Mutating a minibinder against the penicillinase repressor

The target was the penicillinase repressor from Actinomycetota.

Target sequence: MRKEPARRAPGTLEAEVLGVLGNAAEPLTPAEVQAKLADDLAYTTVVTILTRLHDKGAATREKHGRSYRYHAVDDEAGLAARKMAKVLDGEPDRDSVLARFVTQLSDSDEALLRSLLRGKK

Starting binder sequence: GEEERRERIRRRIRLLIALIKVRARLRRVRNLRRIFLRIFFDDDDDDGDDDDRAASRRRALRTFRNRENALEREEERVERALEEEERAAS

This is the structural model for those sequences.
């Protein structure tokens, strides 16, 4: 009676997949996740793991054609950073956008950026 | 010369950006480890009775720790490179 599915308790594969998602700047398709894993897993196994992560709330997903792109769950700062990156990626003149963004920084935000660029924690 | 000075400044900026990135990745991996354990292993009544579950928890923790260790080594490499740039500039 105690025969349970091999994937009832999460293990190394779930942790590795979540780590791959967390290291990515953008949401990934199952094929992109598959390509980044060290193990040579079947596509359907990767989809199963991603679905489990999503259903348990460790990953979010969005429609991408006939499938989904997945992202590790993120806090408010991470969501805001992704929105900013998406705006920048949609612009053909990235240099102009960045230059104007910098000129619009408040004095306190400029000081924070300088601190980060000096390597302070 | 002037070109050498500009090249040192460019190297320093690249290293500072790399340091910001690796530190952000470390913070994220540590947060994801905490979230993962809460979601999948926050069963406070059953840990002692399920050796397979305890083994799975240990493997997941090791996986996160390995990723954190790799990022910590990268952080140390970047910090050392920045120290070398500062000595070369003085």
């Amino acid at each position: 009676m105690r025969k349970e599915p091999a994937r009832r308790a999460p293990g190394t594969l779930e942790a590795e997949v979540l780590g791959v998602l967390g290291n990515a700047a953008e949401p990934l398709t199952p094929a992109e996740v598959q390509a980044k894993l060290a193990d040579d897993l079947a596509y359907t196994t990767v989809v199963t793991i991603l679905t489990r992560l999503h259903d348990k709330g460790a990953a979010t997903r969005e429609k991408h054609g006939r499938s989904y792109r997945y992202h590790a769950v993120d806090d408010e700062a991470g969501l805001a950073a992704r929105k900013m990156a998406k705006v920048l990626d949609g612009e053909p003149d990235r240099d102009s956008v960045l230059a104007r963004f910098v000129t619009q920084l408040s004095d306190s935000d400029e000081a924070l950026l300088r601190s980060l660029l000096r390597g302070k924690k | 010369g002037e070109e050498e000075r500009r090249e040192r400044i460019r190297r320093r900026i690249r290293l500072l950006i790399a340091l910001i990135k690796v530190r952000a990745r470390l913070r994220r991996v540590r947060n994801l480890r905490r979230i993962f354990l809460r979601i999948f292993f926050d069963d406070d009544d059953d840990d002692g009775d399920d050796d397979d579950r305890a083994a799975s928890r240990r493997r997941a923790l090791r996986t996160f720790r390995n990723r954190e260790n790799a990022l910590e080594r990268e952080e140390e490499r970047v910090e050392r490179a920045l120290e070398e740039e500062e000595r070369a500039a003085s």

All structures and effects here came from comparing computed models of the complex, and none was measured.

The first step changed binder arginine 25 to glutamine and serine 56 to methionine, and the variant seemed, by prediction, to bind far less strongly than the starting design, our initial reference. Arg25, on the first helix, had only grazed target Asn23, and Ser56, on the second, target Ala9 and Pro10. The variant could not be placed reliably on the target, which such light contacts did not explain.

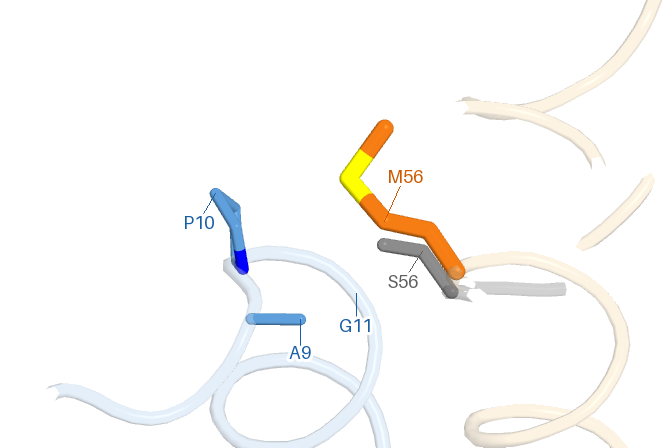
Serine 56 to methionine beside target Ala9, Pro10 and Gly11, with the old side chain gray, the new one orange and target residues blue. These views use one predicted model apiece and draw its polar contacts as dashes; only those that persist from model to model count as bonds in the text.

Next came arginine 23 to aspartate, arginine 25 to serine and arginine 28 to isoleucine, which I'd call a heavy loser for predicted binding. Arg23 had hydrogen-bonded to the backbone of target Gly119. Arg28 had bonded to target His71 and the backbone of Gly22, Ala72 and Val73, and formed a salt bridge with Asp74. No dependable pose remained. Isoleucine can make none of those polar contacts, a plausible cause, though the mutations were not separated.

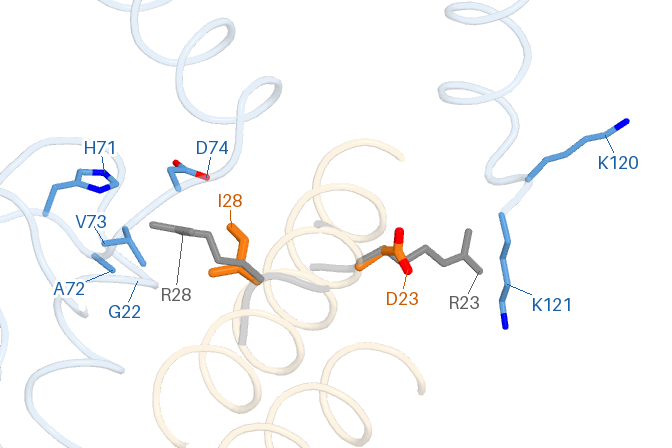
Arginine 28 to isoleucine and arginine 23 to aspartate, overlaid on the earlier pose near target Gly22, His71, Asp74 and Lys121.

Asparagine 31 to phenylalanine improved predicted affinity and gave a new reference. Asn31, on the first helix, had made no consistent contact, whereas the ring lay against target Val73, Asp74 and Asp75. Even an acidic loop offers backbone and aliphatic surface, and covering it probably supplied the gain.

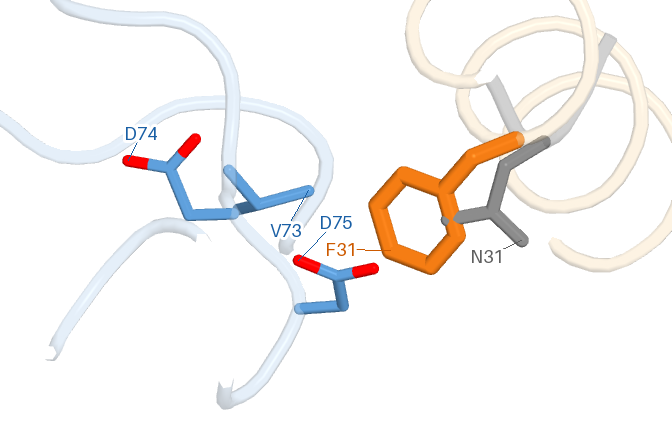
Asparagine 31 to phenylalanine beside target Val73, Asp74 and Asp75.

Introducing valine 29 to methionine, alanine 60 to valine and threonine 63 to valine raised the computed affinity, and all were carried forward. Met29 reached target Gly19, Gly22 and Asn23, where valine had made no lasting contact. On the second helix, Val60 sat more fully against target Ala15, and Val63 added target Thr12 to Ala15 and Glu16. Small residues leave this target helix open to close nonpolar packing, which likely helped, but no single mutation could be credited.

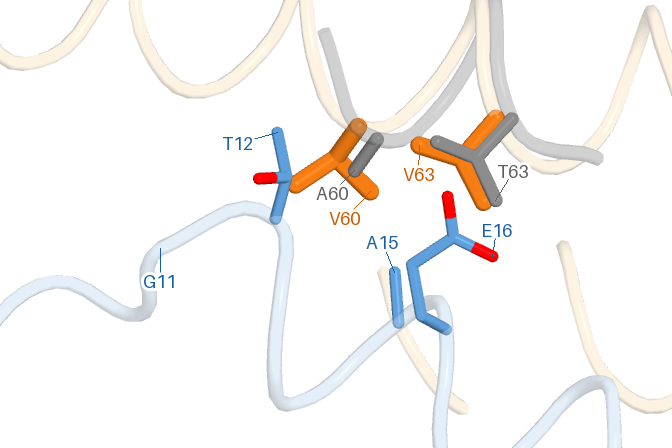
Threonine 63 to valine and alanine 60 to valine beside target Gly11, Thr12, Ala15 and Glu16.

For isoleucine 35 to glutamine, isoleucine 39 to tyrosine and phenylalanine 64 to leucine, the predicted outcome was a large loss of affinity. Ile35 had brushed target Val73, Ile39 had rested on target Lys56, Gly57 and Ala58, and Phe64 on target Ala15. The variant had no trustworthy placement, perhaps because several hydrophobic contacts were disturbed together.

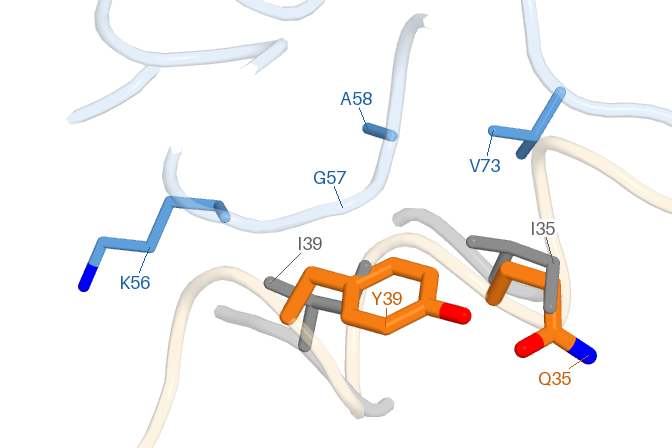
Isoleucine 39 to tyrosine and isoleucine 35 to glutamine beside target Lys56, Gly57, Ala58 and Val73.

After leucine 19 to tyrosine and isoleucine 39 to tyrosine, the modelled affinity was lower. Position 19 traded a glancing contact with target Gly119 for one with Lys120, and Tyr39 kept the isoleucine's partners. Tyrosine could therefore be accommodated at 39, and the contacts left the loss unexplained.

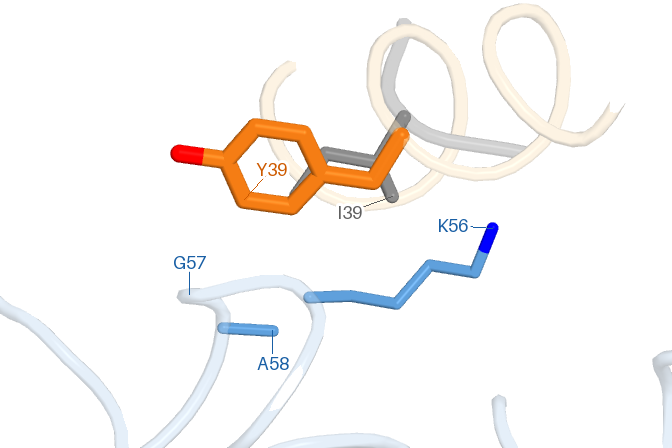
Isoleucine 39 to tyrosine beside target Lys56, Gly57 and Ala58.

With arginine 25 to aspartate and phenylalanine 31 to isoleucine, the model seemed to bind far less strongly than the reference. Neither new residue held a contact, so the packing on target Val73 through Asp75 disappeared. Binder Ile20 also left target Leu116, and binder Arg28 lost its bond to target Ala72. The shorter, branched isoleucine apparently could not stand in for the ring, though the aspartate may have contributed.

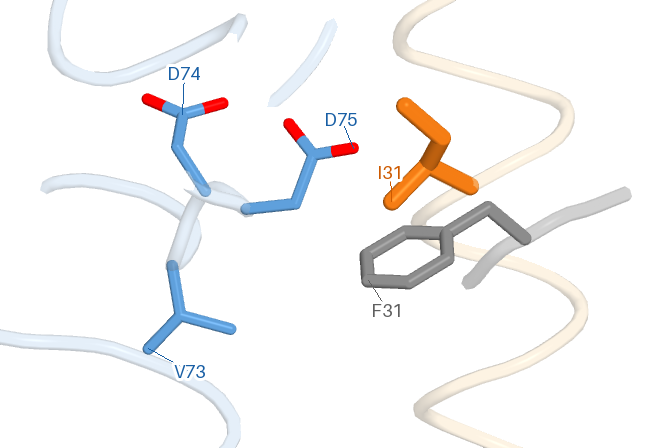
Phenylalanine 31 to isoleucine beside target Val73, Asp74 and Asp75.

I'd call the next mutation, leucine 32 to phenylalanine, a severe loser for predicted binding. Leu32 had nestled among target Leu18, Ala72 and Val73, and this change alone left no credible pose. The space was probably too tight for a larger, rigid ring.

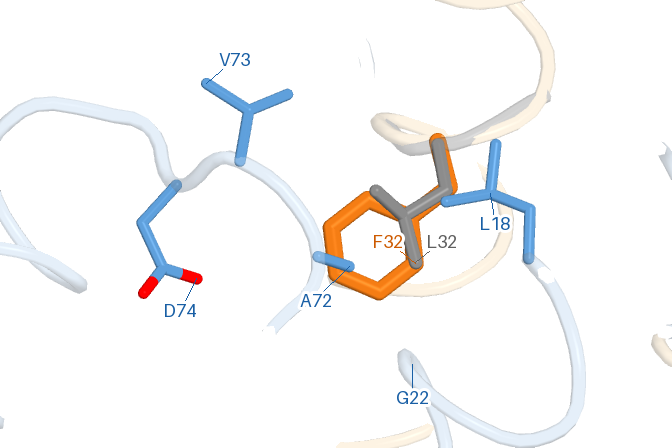
Leucine 32 to phenylalanine beside target Leu18, Gly22, Ala72 and Val73.

Arginine 12 to leucine with arginine 28 to isoleucine weakened the expected affinity. Position 12 lost only faint contacts with target Leu117 and Arg118. Ile28 merely skimmed target Gly22, giving up the hydrogen bonds and the salt bridge to target Asp74, which made it the likelier cause.

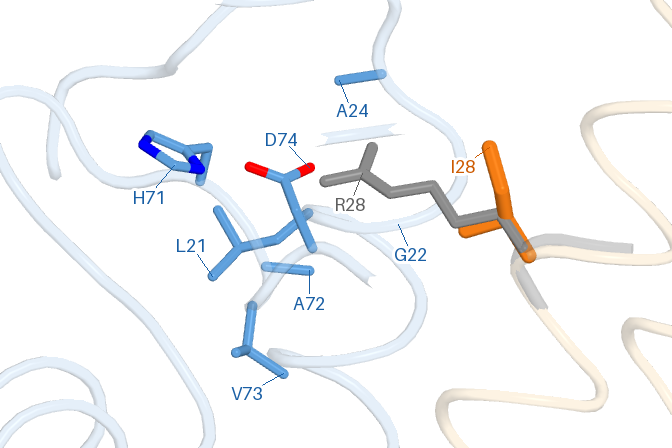
Arginine 28 to isoleucine beside target Gly22, His71, Ala72 and Asp74.

Introducing aspartate 43 to tryptophan kept predicted affinity about level, and the reference stayed. Neither side chain engaged the target from this binder loop. A salt bridge appeared elsewhere, between binder Glu75 and target Lys121, without evident benefit.

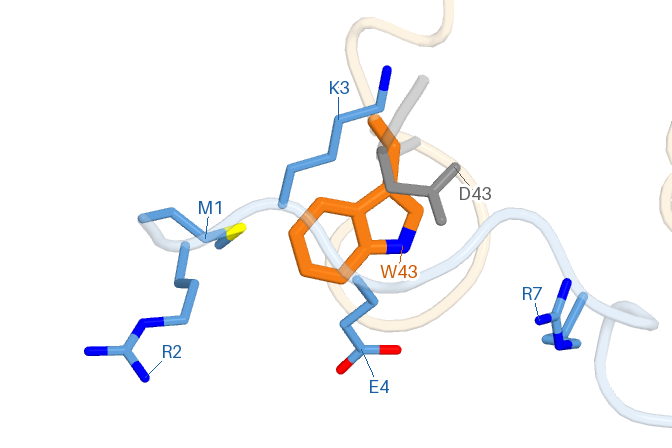
Aspartate 43 to tryptophan with target Met1, Arg2, Lys3, Glu4 and Arg7.

For leucine 16 to glutamine and arginine 67 to phenylalanine, the prediction was a gain of affinity, and the pair entered the reference. Gln16, on the first helix, still leaned on target Leu117 and added a hydrogen bond to its backbone. Phe67, on the second, covered target Gly19 and Val20 as the arginine had, but a ring may suit that nonpolar patch better. Either mutation, or both, could have been responsible.

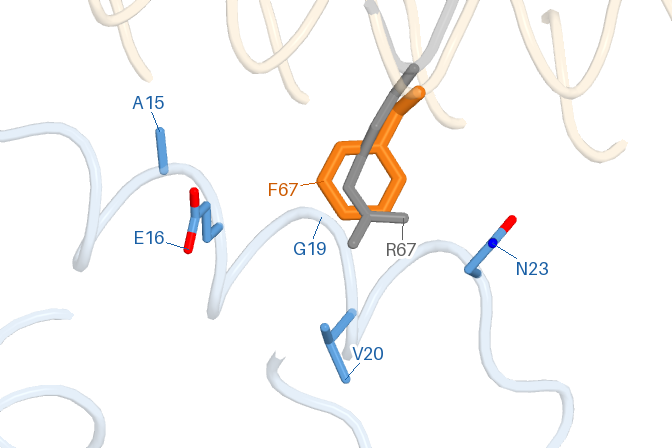
Arginine 67 to phenylalanine beside target Glu16, Gly19, Val20 and Asn23.

After asparagine 66 to arginine and leucine 71 to asparagine, the computed affinity was about the same, and neither was kept. Arg66 formed a salt bridge with target Glu16, and Asn71 hydrogen-bonded to target Asn23, while binder Arg25 lost its own bond to that residue. One bond thus replaced another, and the salt bridge may only have repaid the cost of shedding water.

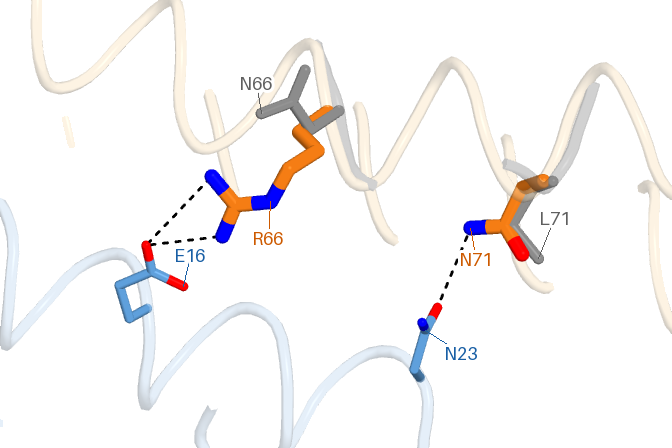
Leucine 71 to asparagine and asparagine 66 to arginine beside target Glu16 and Asn23.

The isoleucine 9 to glutamate variant seemed, as modelled, to bind about as strongly as the reference and was set aside. This position, early in the first helix, made no steady contact with either side chain.

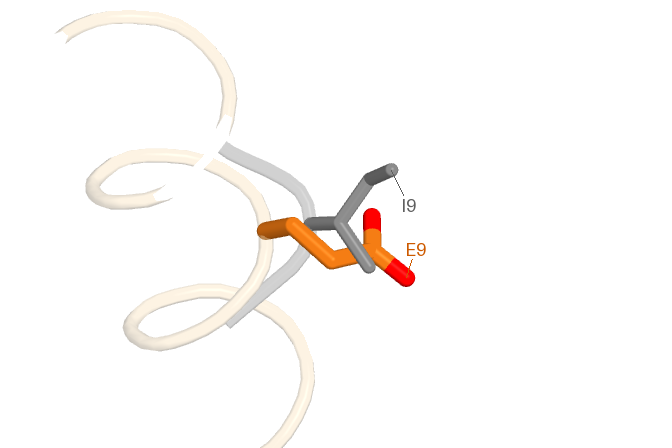
Isoleucine 9 to glutamate, with no target residue near enough to be drawn.

I'd call serine 56 to aspartate neutral for predicted binding, and it was not retained. Ser56 had by then acquired a hydrogen bond to the backbone of target Pro10, whereas Asp56 simply lay against that proline. Binder Arg28 lost its bond to target Gly22, and binder Val60 its packing on target Ala15, so these contacts looked dispensable here.

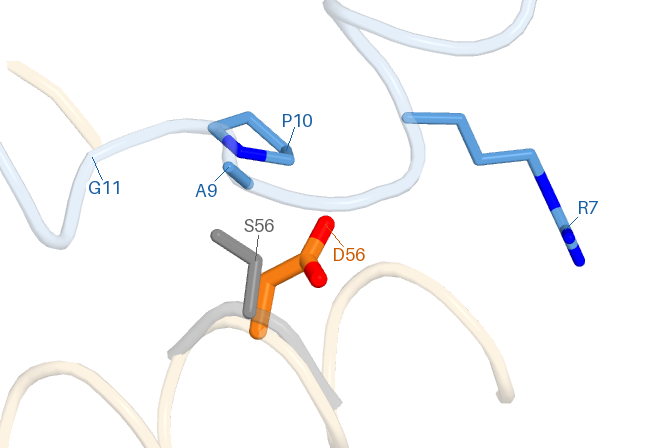
Serine 56 to aspartate beside target Arg7, Ala9, Pro10 and Gly11.

Arginine 25 to asparagine, arginine 28 to valine and phenylalanine 40 to tryptophan together weakened the modelled affinity. Trp40 kept target Leu53 and Lys56 and added Glu14. However, Asn25 dropped the bond to target Asn23, and Val28 retained only a light touch on target Gly22. Losing the polar network probably outweighed anything the larger ring offered.

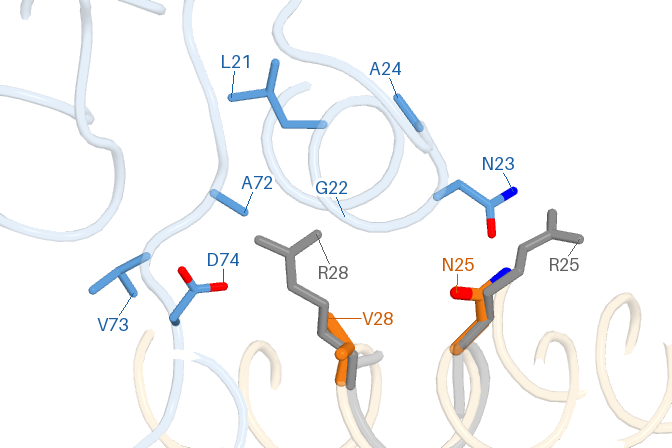
Arginine 28 to valine and arginine 25 to asparagine beside target Gly22, Asn23, Ala72 and Asp74.

Introducing isoleucine 20 to methionine, phenylalanine 31 to isoleucine and phenylalanine 67 to tyrosine lowered the predicted affinity. Tyr67 gained a hydrogen bond to the backbone of target Val20. But Met20 scarcely reached target Leu116, where isoleucine had covered both Leu116 and Leu117, and nearby binder Gln16 and Arg23 lost their bonds to the target backbone. Ile31 again missed its loop. The lost packing at 20 and 31 was the likelier explanation.

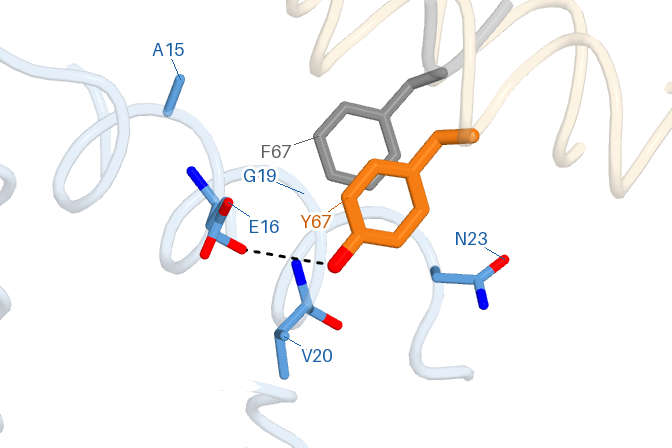
Phenylalanine 67 to tyrosine beside target Gly19, Val20 and Asn23.

For arginine 28 to serine and phenylalanine 31 to isoleucine, the computed outcome was a loss of affinity. Ser28 held no contact, Ile31 only brushed target Asp75, and the binder shifted, with its Arg23 losing the bond to target Gly119. Both original residues had met the target around Asp74, so this step probably released an anchor.

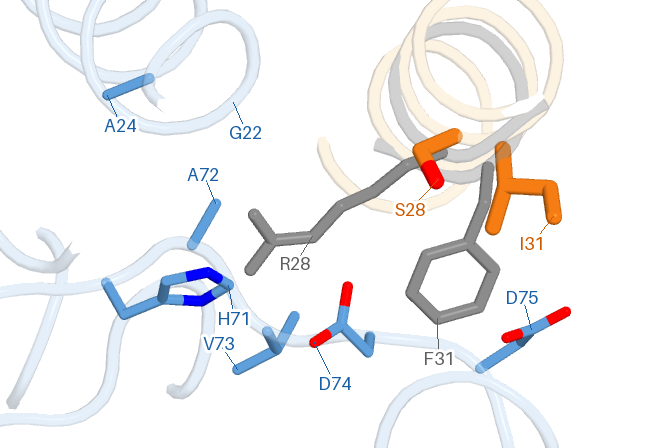
Arginine 28 to serine and phenylalanine 31 to isoleucine beside target Gly22 and His71 through Asp75.

After isoleucine 39 to leucine, the expected affinity was essentially unchanged, and the reference stood. The side chain exchanged target Lys56 for Gly57 while keeping Ala58, suggesting that either aliphatic shape would serve.

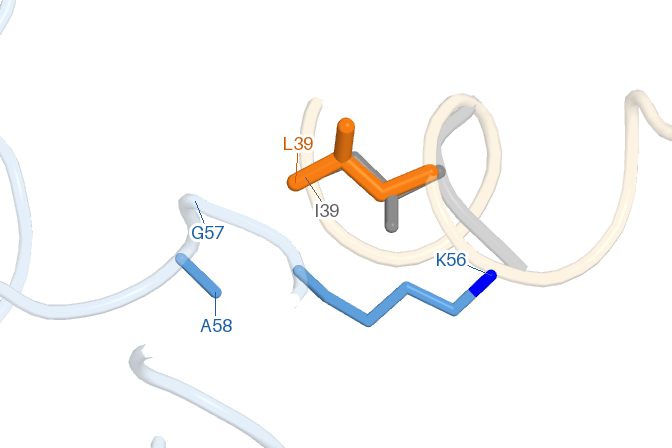
Isoleucine 39 to leucine beside target Lys56, Gly57 and Ala58.

The best design overall carried leucine 16 to glutamine, valine 29 to methionine, asparagine 31 to phenylalanine, alanine 60 to valine, threonine 63 to valine and arginine 67 to phenylalanine. It was predicted to bind far better than the start, with a confidently modelled interface.

Final binder sequence: GEEERRERIRRRIRLQIALIKVRARLRRMRFLRRIFLRIFFDDDDDDGDDDDRAASRRRVLRVFRNFENALEREEERVERALEEEERAAS

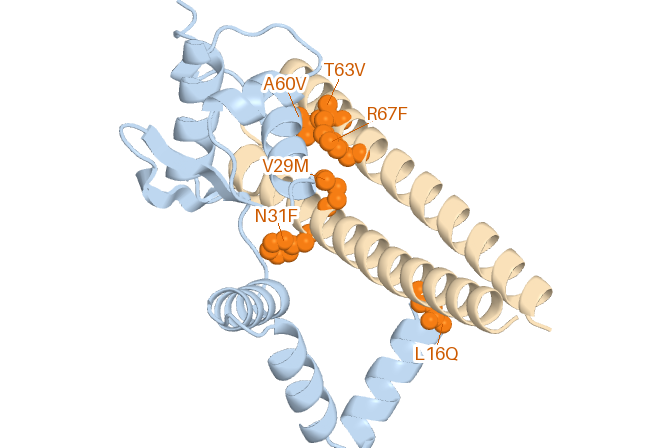
The whole final complex, with the target pale blue, the binder pale orange and side chains that differ from the start as orange spheres.

The predictions favored a first helix with arginine at 28, bonding to target His71, Asp74 and nearby backbone, phenylalanine at 31 across target Val73 to Asp75, and leucine at 32 against target Leu18 and Ala72. On one side, binder Ile20 covered target Leu116 and Leu117, flanked by backbone hydrogen bonds from binder Gln16 and Arg23. On the other, binder Phe36 met target Glu14, Ala15 and Leu18, while Phe40 and an isoleucine or leucine at 39 covered the target's Leu53 to Ala58 region. Along the target helix from Ala15 to Asn23, the favored side chains were nonpolar: methionine at 29, valines at 60 and 63, and phenylalanine at 67, although each arrived with other mutations.

The predictions disfavored a ring at 32 and every combination that removed Arg28 or put isoleucine at 31. Tyrosine at 39 and methionine at 20 or 56 also appeared only in losing combinations, with their own shares unresolved. Extra polar contacts from 66 and 71, and mutations off the interface at 9 and 43, brought no predicted gain.